Side-chain swaps in a minibinder against a Streptomyces nucleic acid-binding protein

A histidine partway along a helix was the landmark of this site on the target, a nucleic acid-binding protein from Streptomyces. A 64-residue minibinder was modelled against it and varied by one or two swaps at a time. All structures and outcomes here were computed, so the verdicts reflect predictions and not measured affinities.

Target sequence: MAETYDFPGDLLAGQEELHQVRAELSALLRRLPWSVEPLDGFSDDNGWRKIERPASPGWDDDEQAEVEKLRQREHELAVFVSTHRYWAGFTGGDRVHARSRLKHAHKGPEESP

Starting binder: PRILKQELVERKGNIIYYAYYRDRGDVYFLILVFDAAGKQDFRAVVRVTEDDAKDYFDDYVNPN

Co-folded model of the target and the binder:
């Protein structure tokens, strides 16, 4: 049986902004060097994983501040969503299921994995 | 403090440690983010209920 949840408007809005912040953070990190500080490149193959990294110029102060701003905003939104009073009506697996539905509420009717 | 659950994940070259733990009766959620070289780049701690910590943990570990 398909279950439908009536999420409060502020919870939906918080989750939507959380998705947007996470996307923005991901895009920024993809553009930034792999290390915050300047480092030489290296290659390491330990049999399970092969790790290769080019030399990194590091992040400048503005880049570090922007990442910190986005991580802080993500944290605030994730706390807001996770600690919302709406969840008090759920326990255990029902809560996990409802939260999963919230995370996918903006992907369209048939986009649920 | 007693760690209730923790996870170390690698995302986009970052190493991220998530944990929630009990300390003197309260539950806290900890986030540490390190670059691939091990330099800490972010830290957050928030007091939550254990049930909320589980939701918060799942949200960070499985953000999609």
């Amino acid at each position: 049986m398909a279950e439908t949840y009536d999420f409060p408007g502020d919870l939906l809005a918080g989750q939507e902004e959380l998705h947007q912040v996470r996307a923005e953070l991901s895009a920024l990190l993809r553009r930034l060097p792999w290390s915050v500080e300047p480092l030489d490149g290296f290659s390491d193959d330990n049999g399970w994983r092969k790790i290769e990294r080019p030399a990194s110029p590091g992040w400048d102060d503005d880049e570090q501040a922007e990442v910190e701003k986005l991580r802080q905003r993500e944290h605030e939104l994730a706390v807001f969503v996770s600690t919302h009073r709406y969840w008090a009506g759920f326990t255990g697996g029902d809560r996990v299921h409802a939260r999963s539905r919230l995370k996918h509420a903006h992907k369209g009717p048939e986009e649920s994995p | 403090p007693r760690i209730l659950k923790q996870e170390l994940v690698e995302r986009k070259g970052n190493i991220i440690y998530y944990a929630y733990y009990r300390d003197r009766g309260d539950v806290y959620f900890l986030i540490l983010v390190f670059d691939a070289a091990g330099k800490q780049d972010f830290r957050a701690v928030v007091r939550v209920t254990e049930d909320d910590a589980k939701d918060y943990f799942d949200d960070y570990v499985n953000p999609n």

That histidine was target H75. The binder's fourth strand lay against it and against target R71, Q72 and V79, while the binder's helix presented acidic side chains to target R22, R95 and R99. A binder loop met the target loop running from W34 to E37. Each variant was made from, and compared with, the best design up to that point, which I call the template. All swaps were in the binder.

The K39H+D52T variant, set against the starting template, was a weaker predicted binder. Loop residue K39 had formed a salt bridge with target E37, while D52 in the binder's helix had paired with target R95 and rested against target T83. The variant could not be placed reliably on the target. Losing charge pairs was a plausible cause, but neither swap was tested alone.

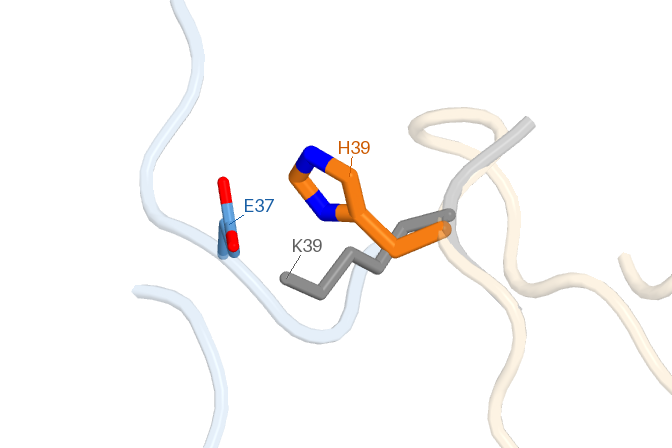
K39H near target E37, with the variant laid onto the earlier design's pose and the old side chain in gray, the new one in orange and the target in blue. Throughout, dashed lines are the polar contacts of just the one model drawn; the discussion ignores those that don't recur across predictions.

Following Y60Q, the target was predicted to be bound less well than by the template. Y60, on the binder's helix, had leaned on target E74 and A78, and the glutamine version gave no dependable binding arrangement. A flexible amide was probably a poor substitute for a broad ring lying over a small alanine.

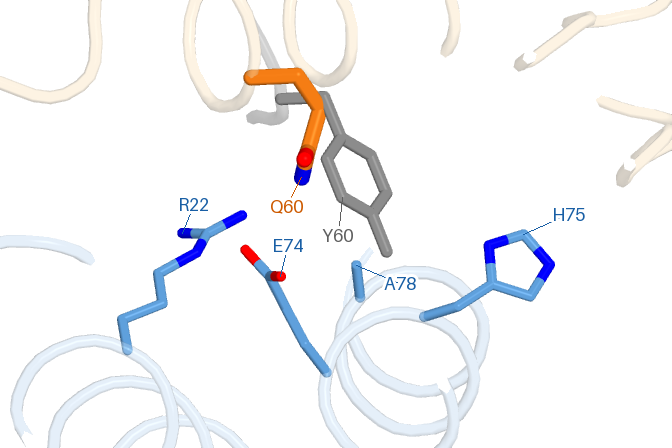
Y60Q with target R22, E74, H75 and A78.

When I16E was introduced, what we saw was tighter predicted binding. Position 16, on the binder's second strand, made no lasting contact with the target as either isoleucine or glutamate, so the contacts did not explain the gain. Extra negative charge may have suited an arginine-rich site from a distance, though that was only a guess. I16E was carried forward.

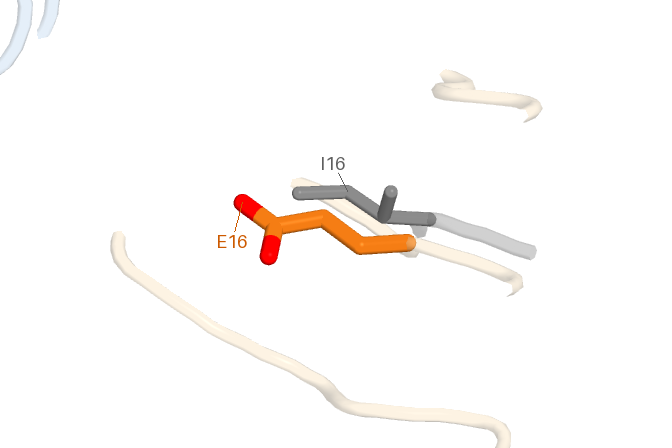
I16E, with no target residue close enough to be drawn.

So, the F42S variant versus the template: the variant bound far more weakly in the prediction. From the fourth strand, F42 had pressed against target E68, R71 and Q72, and with serine no convincing complex emerged. Long polar side chains have greasy stems on which a phenyl ring can rest, and serine was presumably too small to cover them.

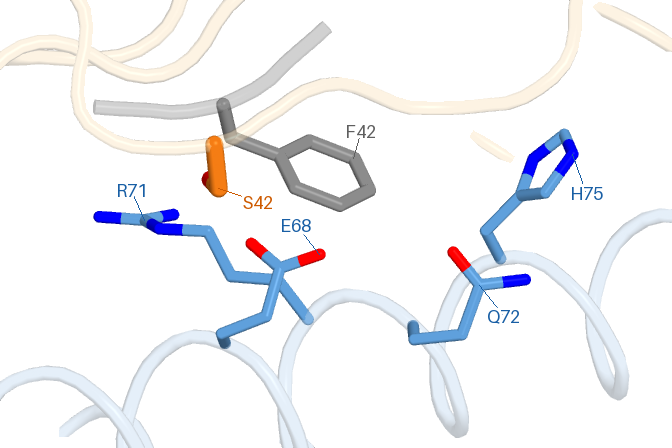
F42S laid onto the earlier design's pose, with target E68, R71, Q72 and H75.

The D51E+Y56M pair was expected to strengthen the complex greatly. Both swaps sat in the binder's helix. D51 had only grazed target R95, whereas the longer glutamate lay against it and made a salt bridge. Y56 had hydrogen bonded to the side chain and backbone of target H75 and touched target A78, V79 and S82, of which methionine kept only V79 and S82. Binder P63 also picked up contact with target R22. This variant alone could not divide the credit, and both swaps entered the template.

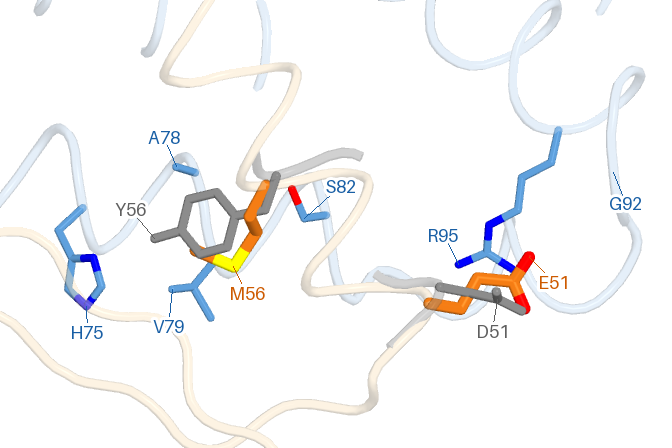
D51E+Y56M with target H75, A78, V79, S82, G92 and R95.

Following Y60R, predicted binding was far worse than the template's. Arginine made a salt bridge with target E74, but it gave up the tyrosine's contact with target A78 and brought a positive charge close to target R22. The binder shifted, and its D41 came away from target W59. Repulsion and the missing ring apparently outweighed the new charge pair.

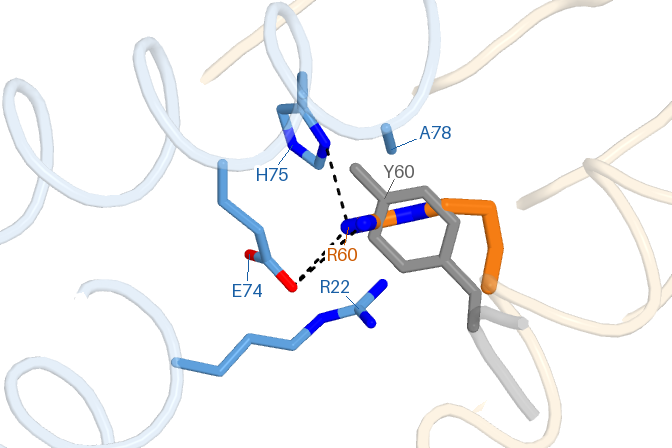
Y60R with target R22, E74, H75 and A78.

With Y60L introduced, the model showed much looser binding. Leucine merely brushed target R22 and A78, where tyrosine had sat against target E74 and A78, and binder V46 lost touch with target V79. Taken with glutamine and arginine, this suggested that the position needed the reach and flat face of a ring, which hydrophobicity alone could not supply.

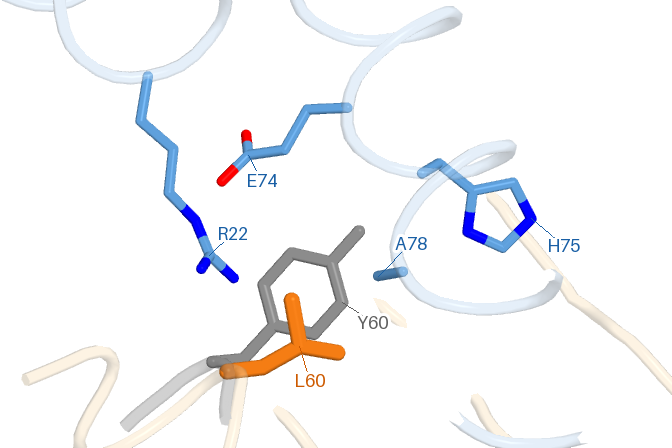
Y60L with target R22, E74, H75 and A78.

So, the E51D variant versus the template: they were predicted to bind about the same. Going back to aspartate removed this position's salt bridge to target R95 and left only a glancing contact. The template kept E51, but the reversal isolated Y56M as the main source of the earlier gain. A flexible, nonpolar methionine seemingly fitted beside target V79 and S82 better than tyrosine, even without the hydrogen bonds.

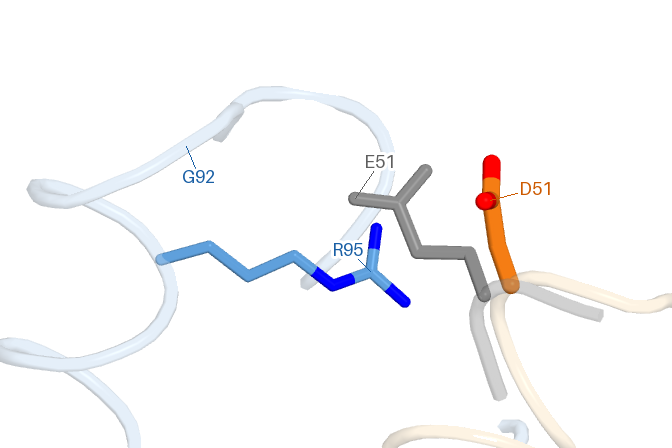
E51D with target G92 and R95.

The D59E swap was expected to weaken the complex. D59, on the binder's helix, had paired with target R22. Glutamate kept that bridge and added another to target R99, along with packing against target L18 and R22 and a backbone hydrogen bond to that same R22. Binder D55 gained a backbone hydrogen bond to target R99, while binder V46 lost target V79. The richer contacts did not explain the decline, although the longer side chain may have disturbed the fit elsewhere.

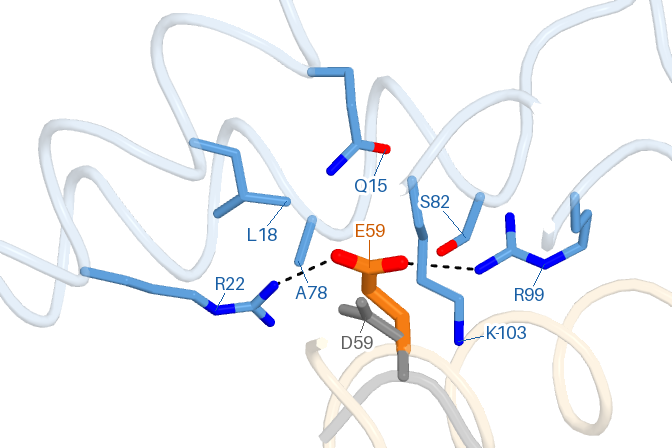
D59E with target Q15, L18, R22, A78, S82, R99 and K103.

Following D35L+D55S, the target was bound far less well in the model than by the template. Loop residue D35 had nestled against target S35 and V36 and hydrogen bonded to the latter's backbone, which a leucine side chain cannot do, and L35 found no stable contact. In the binder's helix, S55 offered a hydrogen bond to target R99 in place of salt bridges to target R95 and R99. Binder A37 gained contact with target W34, and binder V33 lost target R71. Either swap, or both, could have caused the drop.

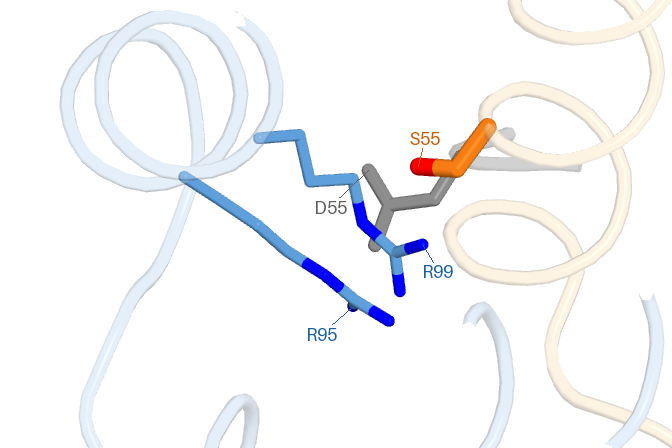
D55S with target R95 and R99.

When D58P was introduced, what we saw was much looser predicted binding. D58 had hardly reached target K103, so there was little direct contact to lose, yet the variant had no trustworthy placement. Proline lacks the backbone hydrogen that a helix relies on, and it probably distorted the segment carrying binder D55, M56, D59 and Y60.

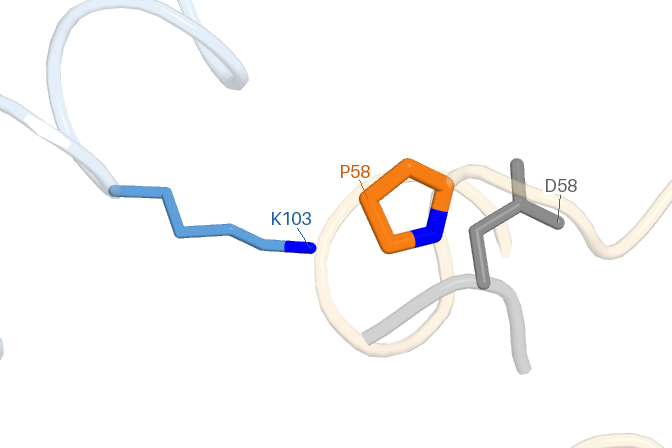
D58P laid onto the earlier design's pose, with target K103.

So, the F42K+V46S variant versus the template: its computed binding was far weaker. Both swaps lay on the fourth strand. Lysine still touched target R71 but dropped the ring's contact with target Q72, and serine traded the valine's packing against target H75 and V79 for a hydrogen bond to the histidine. Their effects could not be separated, but the result agreed with F42S in suggesting that this face of the strand needed nonpolar side chains.

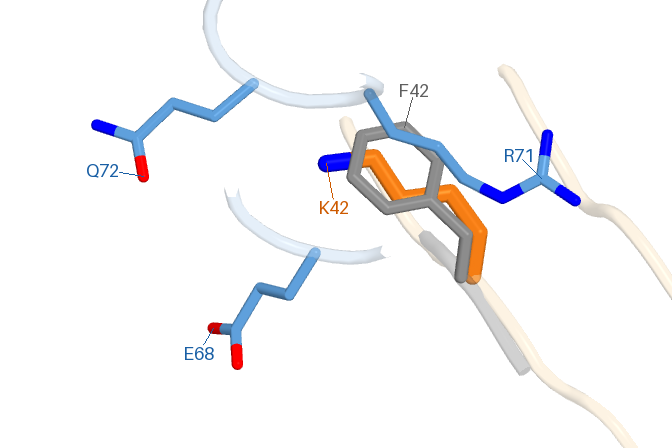
F42K with target E68, R71 and Q72.

The P63H swap was expected to weaken the complex severely. P63, in the binder's tail, had rested against target R22, and the histidine variant could not be positioned with any certainty. The compact, rigid proline may have held the tail in a shape that a bulkier, freer residue could not maintain.

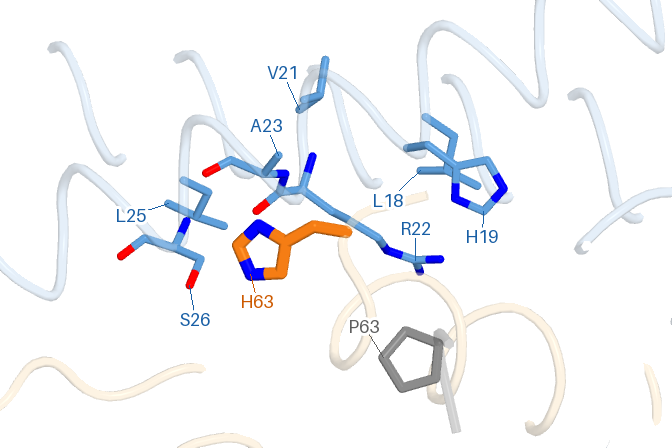
P63H laid onto the earlier design's pose, with target R22 and neighbours including L18, H19 and S26.

Following N62Y, modelled binding fell far below the template's. N62, also in the tail, had made a backbone hydrogen bond to target K103, while tyrosine kept no consistent contact. Binder D41 and V46 also parted from target W59 and V79, respectively. Since the lost bond involved the backbone, the large ring probably acted by changing how the tail, and with it the binder, was seated.

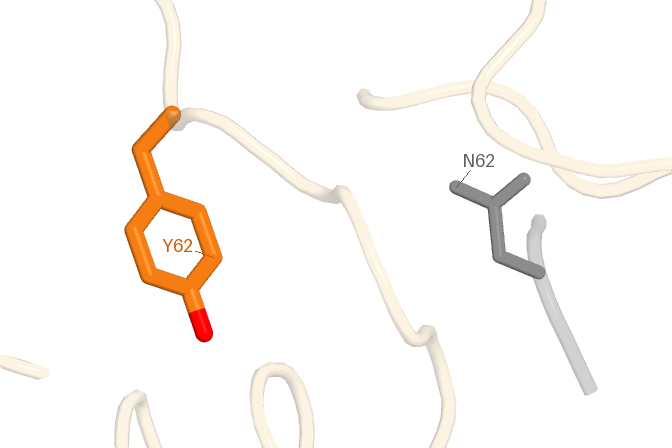
N62Y with the old binder laid onto the new pose and no target residue near enough to be drawn.

With N64L introduced, predicted binding held roughly steady. The binder's terminal asparagine had only skimmed target K103 and H104, and leucine settled against nothing. There seemed to be little to gain or lose here, and the template kept N64.

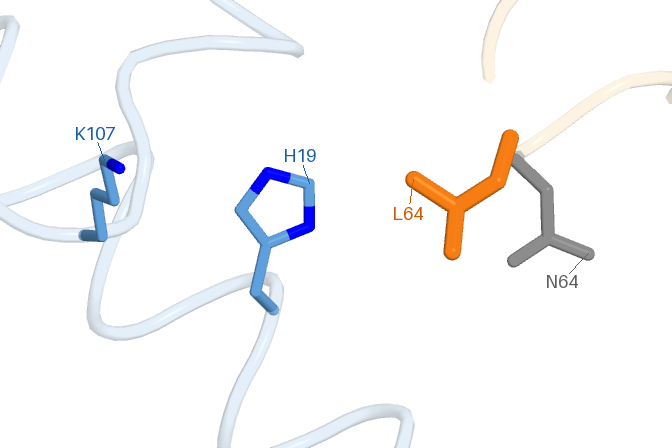
N64L with target H19 and K107.

So, the M56N variant versus the template: the variant was predicted to bind far more weakly. Methionine had lain against target V79 and S82, and asparagine yielded no reliable complex. With tyrosine also ranking below methionine, the likeliest reading was that this spot suited a long, pliable, nonpolar side chain over either a short amide or a bulky ring.

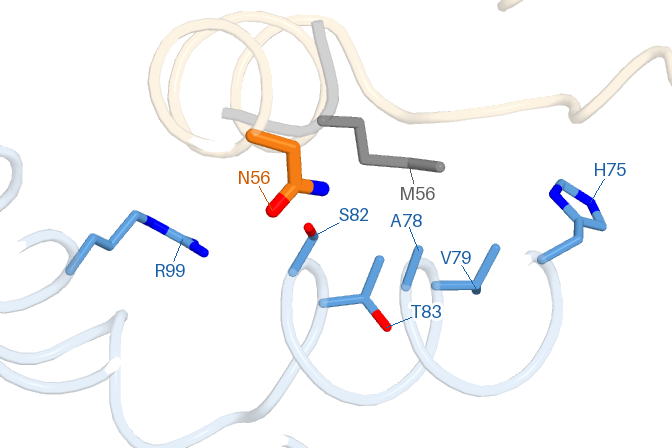
M56N laid onto the earlier design's pose, with target H75, A78, V79, S82, T83 and R99.

The K12D swap was expected to strengthen the complex. Loop residue K12 had simply touched target S26. Aspartate kept that contact, hydrogen bonded to the serine, reached target L29 and formed a salt bridge with target R30, although binder V46 lost target V79. Reversing the charge plausibly turned an unfriendly arginine into a partner. K12D joined the template.

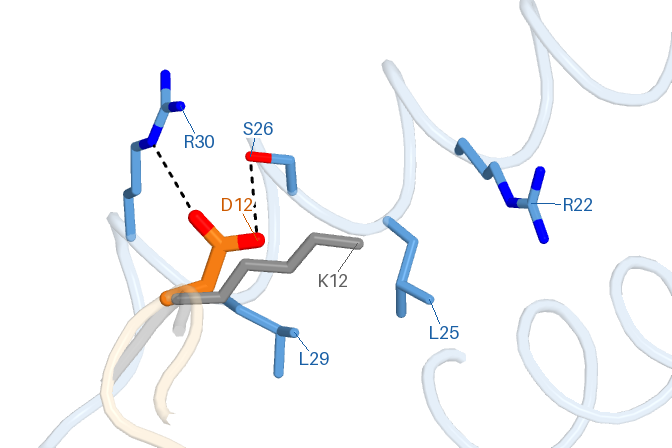
K12D with target R22, L25, S26, L29 and R30.

Following E51Q, the target was predicted to be bound about as well as by the template. Glutamine still lay against target R95 but made no salt bridge. Binder D52 also lost its bridge to that arginine, and binder M56 lost target S82. As with E51D, a charge pair from position 51 appeared dispensable, and the template stayed unchanged.

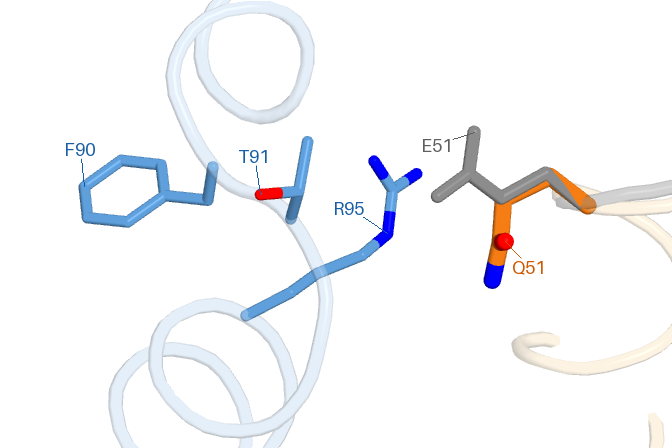
E51Q with target F90, T91 and R95.

The best design overall carried K12D+I16E+D51E+Y56M. Its predicted binding was far better than that of the starting binder, and its interface was modelled with confidence.

Final binder: PRILKQELVERDGNIEYYAYYRDRGDVYFLILVFDAAGKQDFRAVVRVTEEDAKDMFDDYVNPN

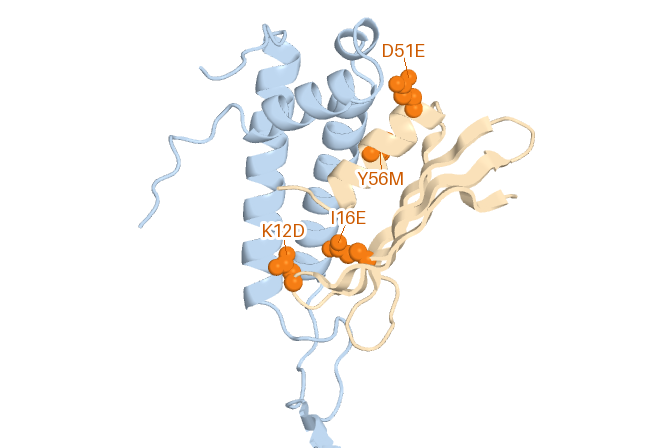
The whole final complex, with the target in pale blue, the binder in pale orange and the side chains that differ from the start as orange spheres.

For this target, the predictions favored a nonpolar centre laid along the helix bearing target H75. On the binder, that meant aromatic rings at 42 and 60, methionine at 56 and probably valine at 46, which was only changed as part of a pair. Around that centre they favored acids facing the target's arginines, notably aspartate at 12 for target R30 and aspartate over glutamate at 59 for target R22. Paired swaps also argued, less directly, for keeping binder D35, K39, D52 and D55. Glutamate at 16 helped without an evident contact, the tail did best with N62 and P63, and positions 51 and 64 tolerated the swaps tried.

The predictions went against small or polar replacements in the centre, leucine in place of the ring at 60, a positive charge there beside target R22, proline within the binder's helix and bulky residues at 62 or 63. An added salt bridge or hydrogen bond was no guarantee of better predicted binding, particularly when packing was lost along the way.